Nanobody designs against a small secreted protein from Fusarium

The target, a small secreted Fusarium protein: MHFTNSFVLALATSVGLVSAALPKANEYKSNDCSGDLNYGHHAFDLHMVTMDDTTHSVYQAGTSWYLFDGKTGDGGRCEGEFLGQVSGDTSPCLDLDNTVAGKRIRCLCNPLIGANTNGINSCQYV

The starting nanobody, numbered sequentially along its chain: EVQLQASGGGFVQPGGSLRLSCAASGSTSSTDDVGWFRQAPGKEREFVSAIFEYRGTISYYADSVKGRFTISRDNSKNTVYLQMNSLRAEDTATYYCAPAEAVFRKNADDYWGQGTQVTVSS

A model of the two together, with the target as the first chain:
Amino acid sequence: MHFTNSFVLALATSVGLVSAALPKANEYKSNDCSGDLNYGHHAFDLHMVTMDDTTHSVYQAGTSWYLFDGKTGDGGRCEGEFLGQVSGDTSPCLDLDNTVAGKRIRCLCNPLIGANTNGINSCQYV
Amino acid sequence: EVQLQASGGGFVQPGGSLRLSCAASGSTSSTDDVGWFRQAPGKEREFVSAIFEYRGTISYYADSVKGRFTISRDNSKNTVYLQMNSLRAEDTATYYCAPAEAVFRKNADDYWGQGTQVTVSS
């Protein structure tokens, strides 16, 4: 079997790398990621996204996110109780108000940024 | 789509006990982060309990079941259990297990398998 379009195969590998979504965590005032964007976050090294009380859902993609009920302050670090995780590129809209034990999600953390062998440590070292 | 199967429901008198089981039905399914949910007729599905593996095992409970229900995992069987003690009539519902993330997915229609019925009646 041979390929007559070998130069197209090189582009296909490049497209595959580009199609990997960058970390994203876009905040919305609604609970279903509808309406106007509240705050946008989309960067290769996006580590922690803290949310104020006006945000009620997040459209997330491009990485796994660990979820916490607390933050050290706006633009700070995640703290408080671990509320779970979501795998990257799963169903993208998170309702921040419907969580385990009725605790609101206030911070998302990308465990791969600054990770050691355990990933989780980068999200817990606050 | 993740497929988790709940089993072990039945009829029990108030004050009685049941243990529910949640097992993965596919080779790619996981019980690492599992939640229990329940739905009584005419009511919305509600969170009951969840178990996570995060720097060790962490468990959460809804206030209505705290102290009476215990969630646990047997990794050798890839199975999560919900031990329900001191059952009350208000615990009557169809119980479901699902990935714990289902609690915060707004329109998560594709997490739910068949439930198991728990009926607490005198």

All structures and binding outcomes here were predicted by a model, and none was measured experimentally.

The first candidate combined Y54F in CDR2 with R105F in CDR3, and it ranked higher than the starting nanobody. F54 gave up the tyrosine's hydrogen bond to target Q124 but stayed against the target's aromatic Y66, F68 and F82. F105 likewise shed hydrogen bonds, to target T90 and S91, while still packing on V86 and S91. Nonpolar rings may suit these patches, though neither change was tested alone. Both were carried forward in the parent sequence.

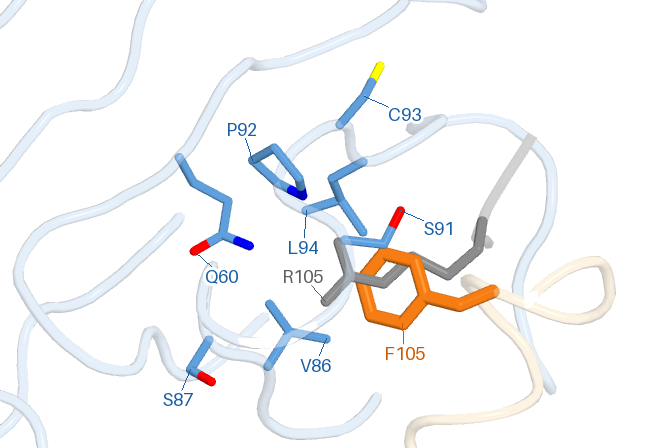
R105F near target V86, S91 and L94, with the old side chain gray, the new one orange and target residues blue. Dashes in these pictures mark polar contacts in a single prediction; a bond that most other predictions lack is treated as absent in the text.

With F52R in CDR2 and D110E in CDR3, predicted binding was much weaker. F52 had covered target F82, L83, G84 and V100, whereas arginine reached only F82 and G84, bringing a charge to a greasy surface. Position 110 only grazed the target with either residue, so F52R was the likelier cause.

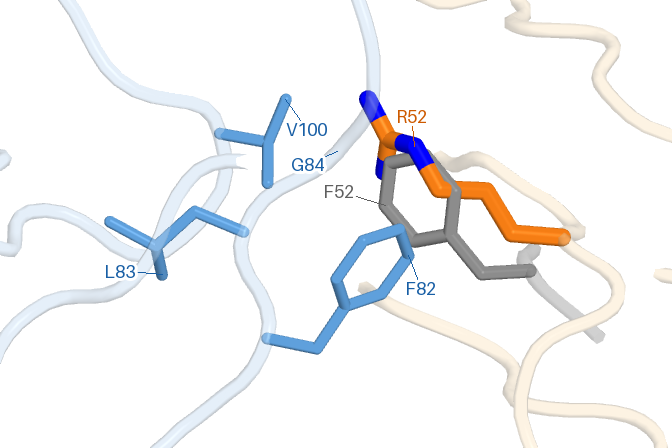
F52R beside target F82, L83, G84 and V100.

Pairing F52M with Y111N in CDR3 gave a large predicted loss. The model could not place this binder reliably, leaving no new contacts to read. Y111 had merely brushed target T90, which cast more suspicion on losing the ring at 52.

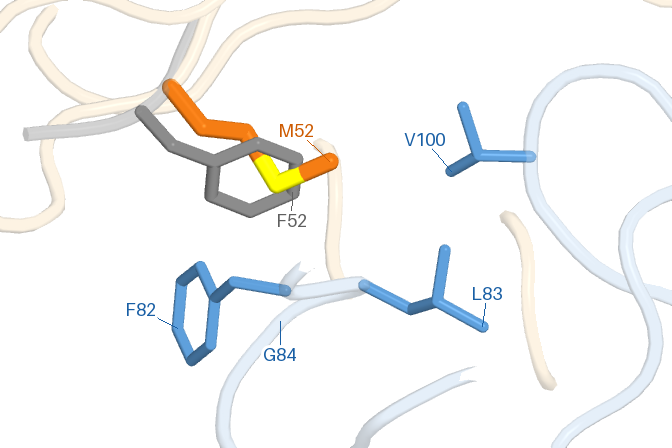
F52M with target F82, L83, G84 and V100.

F54V with F105L was disfavored by the calculation. The short valine retained target Y66 and F82 and touched Q85, but lost F68, C123 and Q124. Leucine at 105 kept the ring's partners and added target L94, so the cost probably lay at 54.

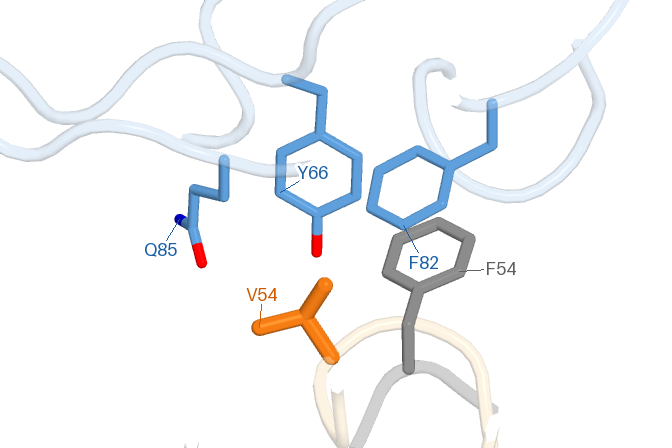
F54V near target Y66, F82 and Q85, with the old binder laid onto the new pose.

The next candidate, F52W with F104Y in CDR3, was predicted to bind better. Tryptophan lay over target F82, G84 and V100, much as phenylalanine had. Y104 stayed against target L67, L94 and I105 and gained a hydrogen bond to the L83 backbone. A ring that fills a hydrophobic site while satisfying a backbone polar group is a plausible source of the gain, although W52 may have shared in it. Both changes entered the parent sequence.

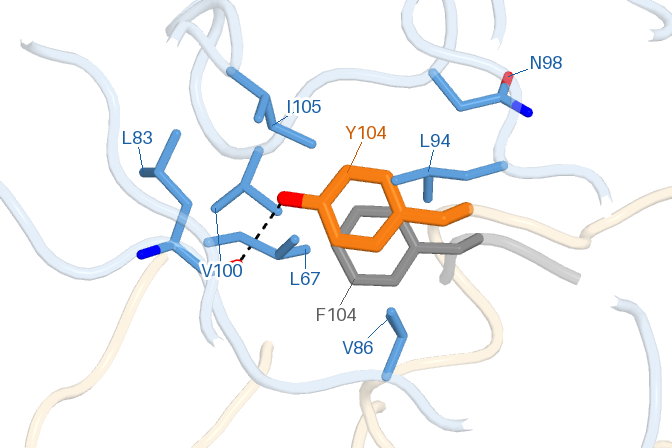
F104Y among target L67, L83, V86, L94 and V100.

D33N in CDR1, T57G in CDR2 and A108N in CDR3 together ranked higher. Alanine had scarcely reached target S91, but N108 hydrogen-bonded to it. N33 only skimmed target Q85, and position 57 had no consistent contact before or after. Elsewhere, binder R55 gained hydrogen bonds to target Q124 and V126, and Y104 to the backbone of target V100, while W52 slipped off V100. The credit could not be divided, and all three changes joined the parent sequence.

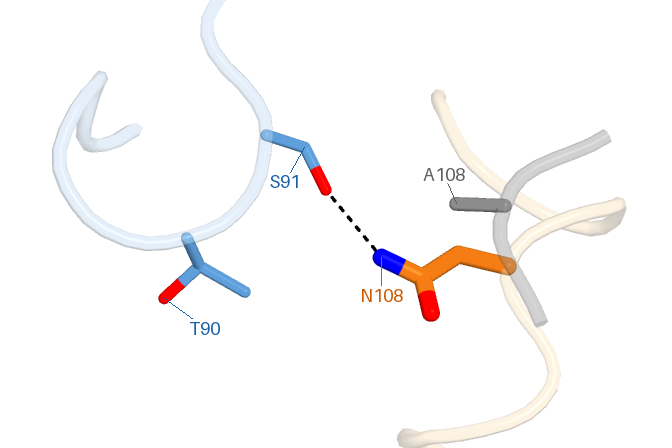
A108N beside target T90 and S91.

A candidate carrying F54L, Y111N and the CDR3 change E101P was strongly disfavored. No dependable complex emerged. In the parent sequence, F54 had met the target's aromatic cluster, Y111 had rested on target T90, and E101 had packed on target V86 and hydrogen-bonded to the S87 backbone. Any of these could have mattered, and proline may also have distorted the loop.

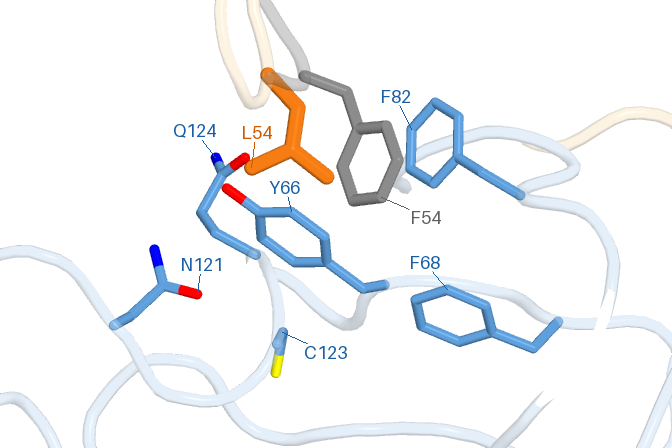
F54L near target Y66, F68, F82 and Q124, with the variant laid onto the earlier design's pose.

Predicted binding was weaker with F54L, Y104F and Y111F. L54 held target Y66, F82 and Q124 but missed F68. F104 preserved most of the tyrosine's packing without its hydrogen bonds to the target backbone at L83 and V100, and F111 made only glancing contact with target T90. Each change gave something up, so none could be blamed alone.

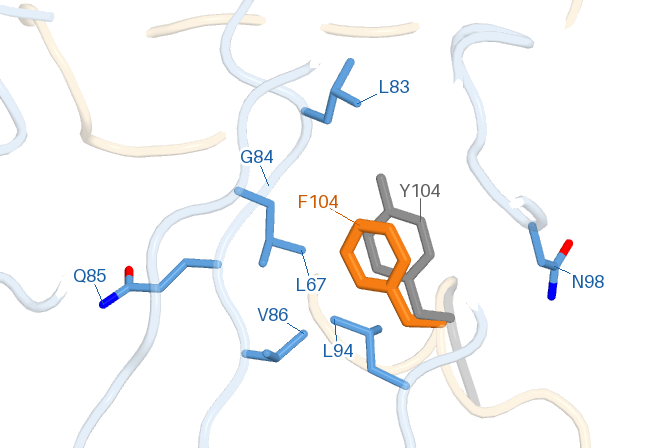
Y104F among target L67, L83, G84, V86 and L94.

W52M with F54R ranked far lower, and the model found no convincing placement. These changes removed both CDR2 rings that had flanked target F82. Flexible chains, one of them charged, were presumably poor substitutes for flat surfaces there.

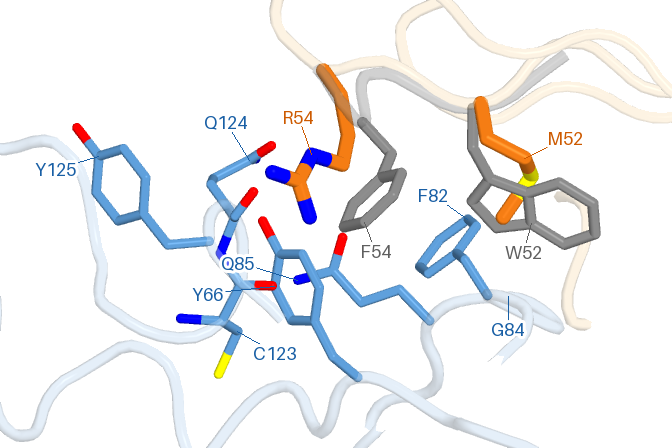
W52M and F54R near target Y66, F82, G84 and Q124, with the variant laid onto the earlier design's pose.

Three CDR2 changes, W52L, F54A and R55M, produced a large predicted loss. L52 touched target F82 and L83 instead of F82 and G84, and A54 retained only F82. M55 took over the former partners of F54, target Y66, F68, F82 and Q124, but lacked the arginine's hydrogen bonds to Q124 and V126. Covering the cluster from the neighboring position apparently did not compensate.

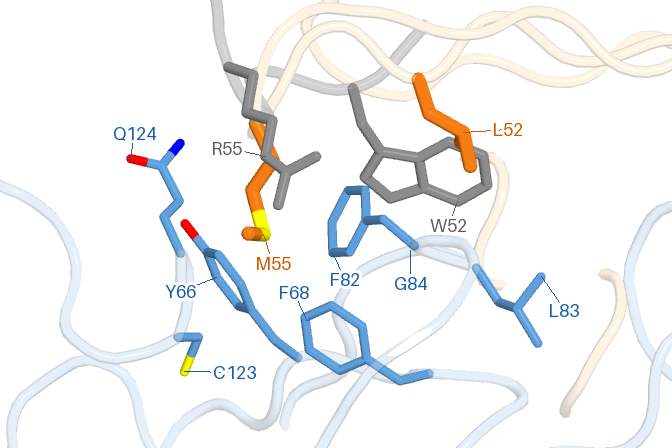
R55M and W52L with target Y66, F68, F82, L83 and Q124.

The combination of F54I, R55F and E101N was predicted to bind much worse. I54 lost target F68 and Q124, and F55 moved onto the aromatic cluster, again without the arginine's hydrogen bonds. N101 lost the glutamate's bond to target S87, while binder Y104 and N108 lost theirs to target V100 and S91. The damage thus seemed to span both loops.

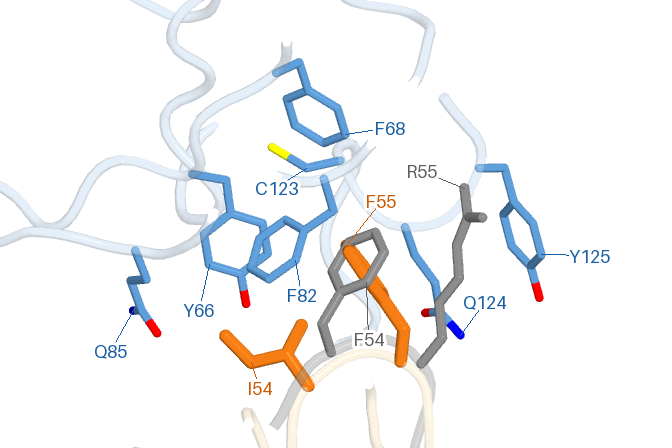
R55F and F54I with target Y66, F68, F82 and Q124.

For R55Y with I58Y, both in CDR2, predicted binding was far weaker. Y58 kept the isoleucine's contact with target F82 and added a hydrogen bond to E81, but Y55 merely leaned on target Q124. Since F54 was retained, this suggested that the arginine's bonds to the target's C-terminal backbone mattered in their own right, although I58Y could also have been costly.

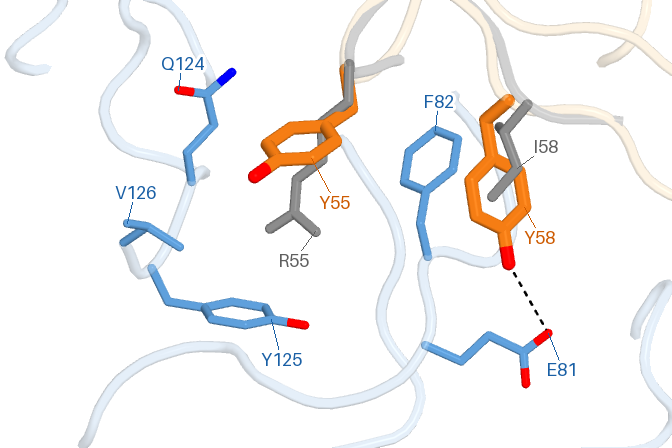
R55Y and I58Y near target E81, F82, Q124 and V126.

R55G with F105L also ranked much lower. Glycine left target Q124 almost untouched and V126 unbonded, and may have loosened CDR2. L105 kept target V86 and S91 but missed L94, which F105 reached in this parent sequence. Binder Y104 and N108 again lost their bonds to target V100 and S91.

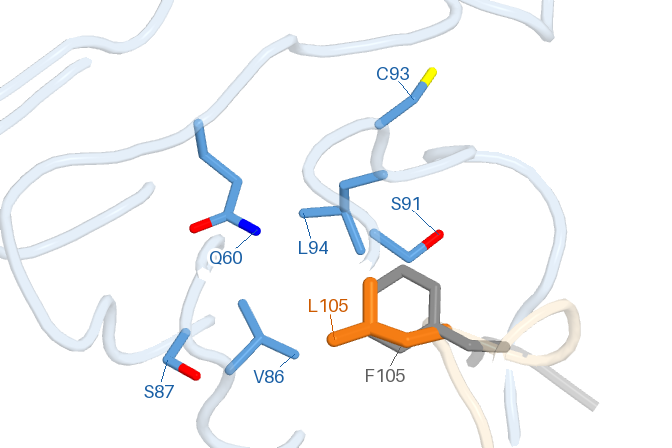
F105L near target V86, S91 and L94.

The calculation strongly disfavored F54V with Y104T and gave no trustworthy pose. Each change put a small branched residue in place of a well-packed ring. Threonine has a hydroxyl, but is probably too short to span target L67, V86, L94, T99 and V100 as Y104 had.

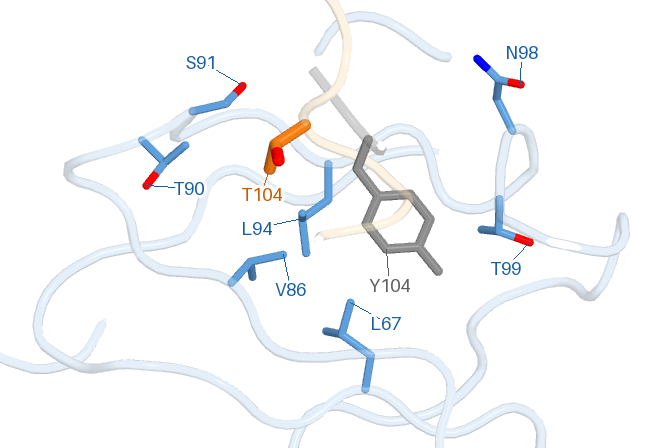
Y104T with target L67, V86, L94 and T99.

R55G, Y104L and the CDR3 change D109Y came out as a predicted loss. G55 again gave up the arginine's bonds. L104 left the tyrosine's hydrophobic site, touching target G84 and pairing backbone to backbone with V100, while binder F105 shifted from target V86 toward T99 and I105. Y109 grazed target V100, where aspartate had made no lasting contact. The contacts did not explain why this loss was milder than the earlier one involving R55G.

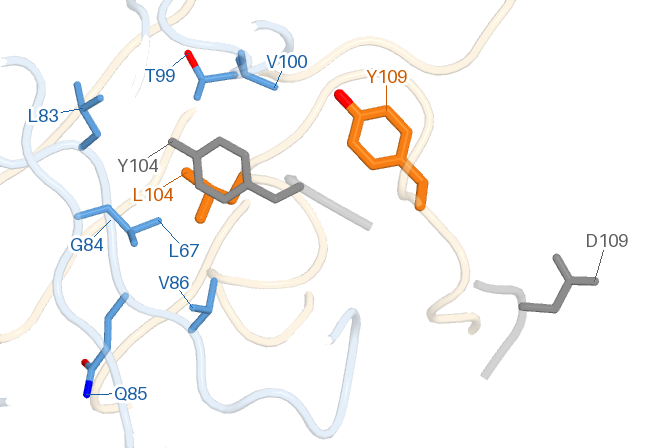
Y104L and D109Y near target L67, G84, V86 and V100.

Restoring three starting residues through F54Y, Y104F and F105R ranked lower. Y54 packed on the same target residues as F54, but F104 lacked the tyrosine's backbone bonds. R105 traded packing on target L94 for hydrogen bonds to the backbone of S87, S91 and C93, and binder N108 lost its bond to target S91. The new polar contacts may not have repaid the cost of burying a charge.

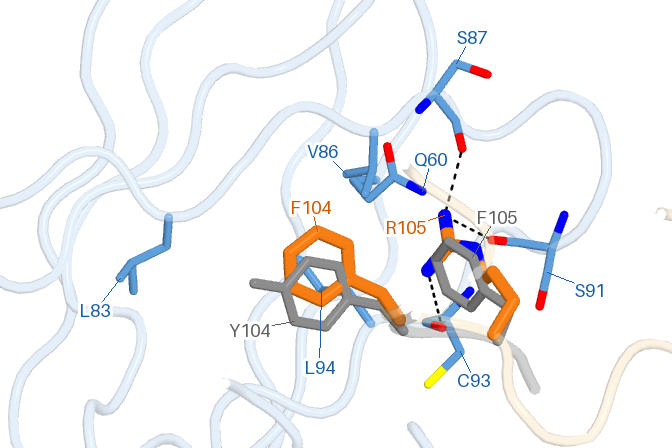
Y104F and F105R with target L83, V86, S87, S91, C93 and L94.

The best design overall came from the sixth candidate and was predicted to bind far better than the start, with a confidently modelled interface. It carried D33N, F52W, Y54F, T57G, F104Y, R105F and A108N.

Its sequence: EVQLQASGGGFVQPGGSLRLSCAASGSTSSTDNVGWFRQAPGKEREFVSAIWEFRGGISYYADSVKGRFTISRDNSKNTVYLQMNSLRAEDTATYYCAPAEAVYFKNNDDYWGQGTQVTVSS

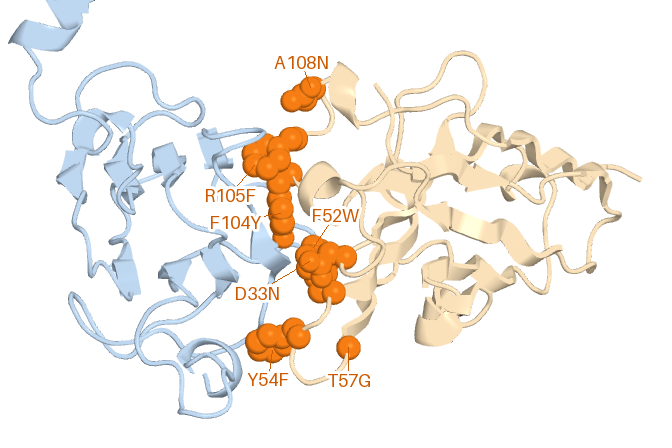
The final complex, with the target pale blue, the binder pale orange and side chains that differ from the start as orange spheres.

For this target, the predictions favored aromatic rings in both CDR2 and CDR3, supported by hydrogen bonds to the target backbone. In CDR2, that meant tryptophan at 52 over target F82 and G84, phenylalanine at 54 against Y66, F68 and F82, and arginine at 55 bonding to Q124 and V126. In CDR3, it meant tyrosine at 104 in the site around target L67, V86 and L94, with bonds to L83 and V100, and phenylalanine at 105 on V86, S91 and L94. Binder E101 and N108 supplied polar contacts to target S87 and S91, Y111 rested on T90, and framework F47 and Y60 covered target V100.

The predictions argued against nonaromatic residues at 52, 54 or 104 and against replacing R55, and every candidate that altered E101 or Y111 also ranked lower. Because changes always came in groups, these preferences are inferences from recurring patterns, firmest at 52, 54, 55 and 104.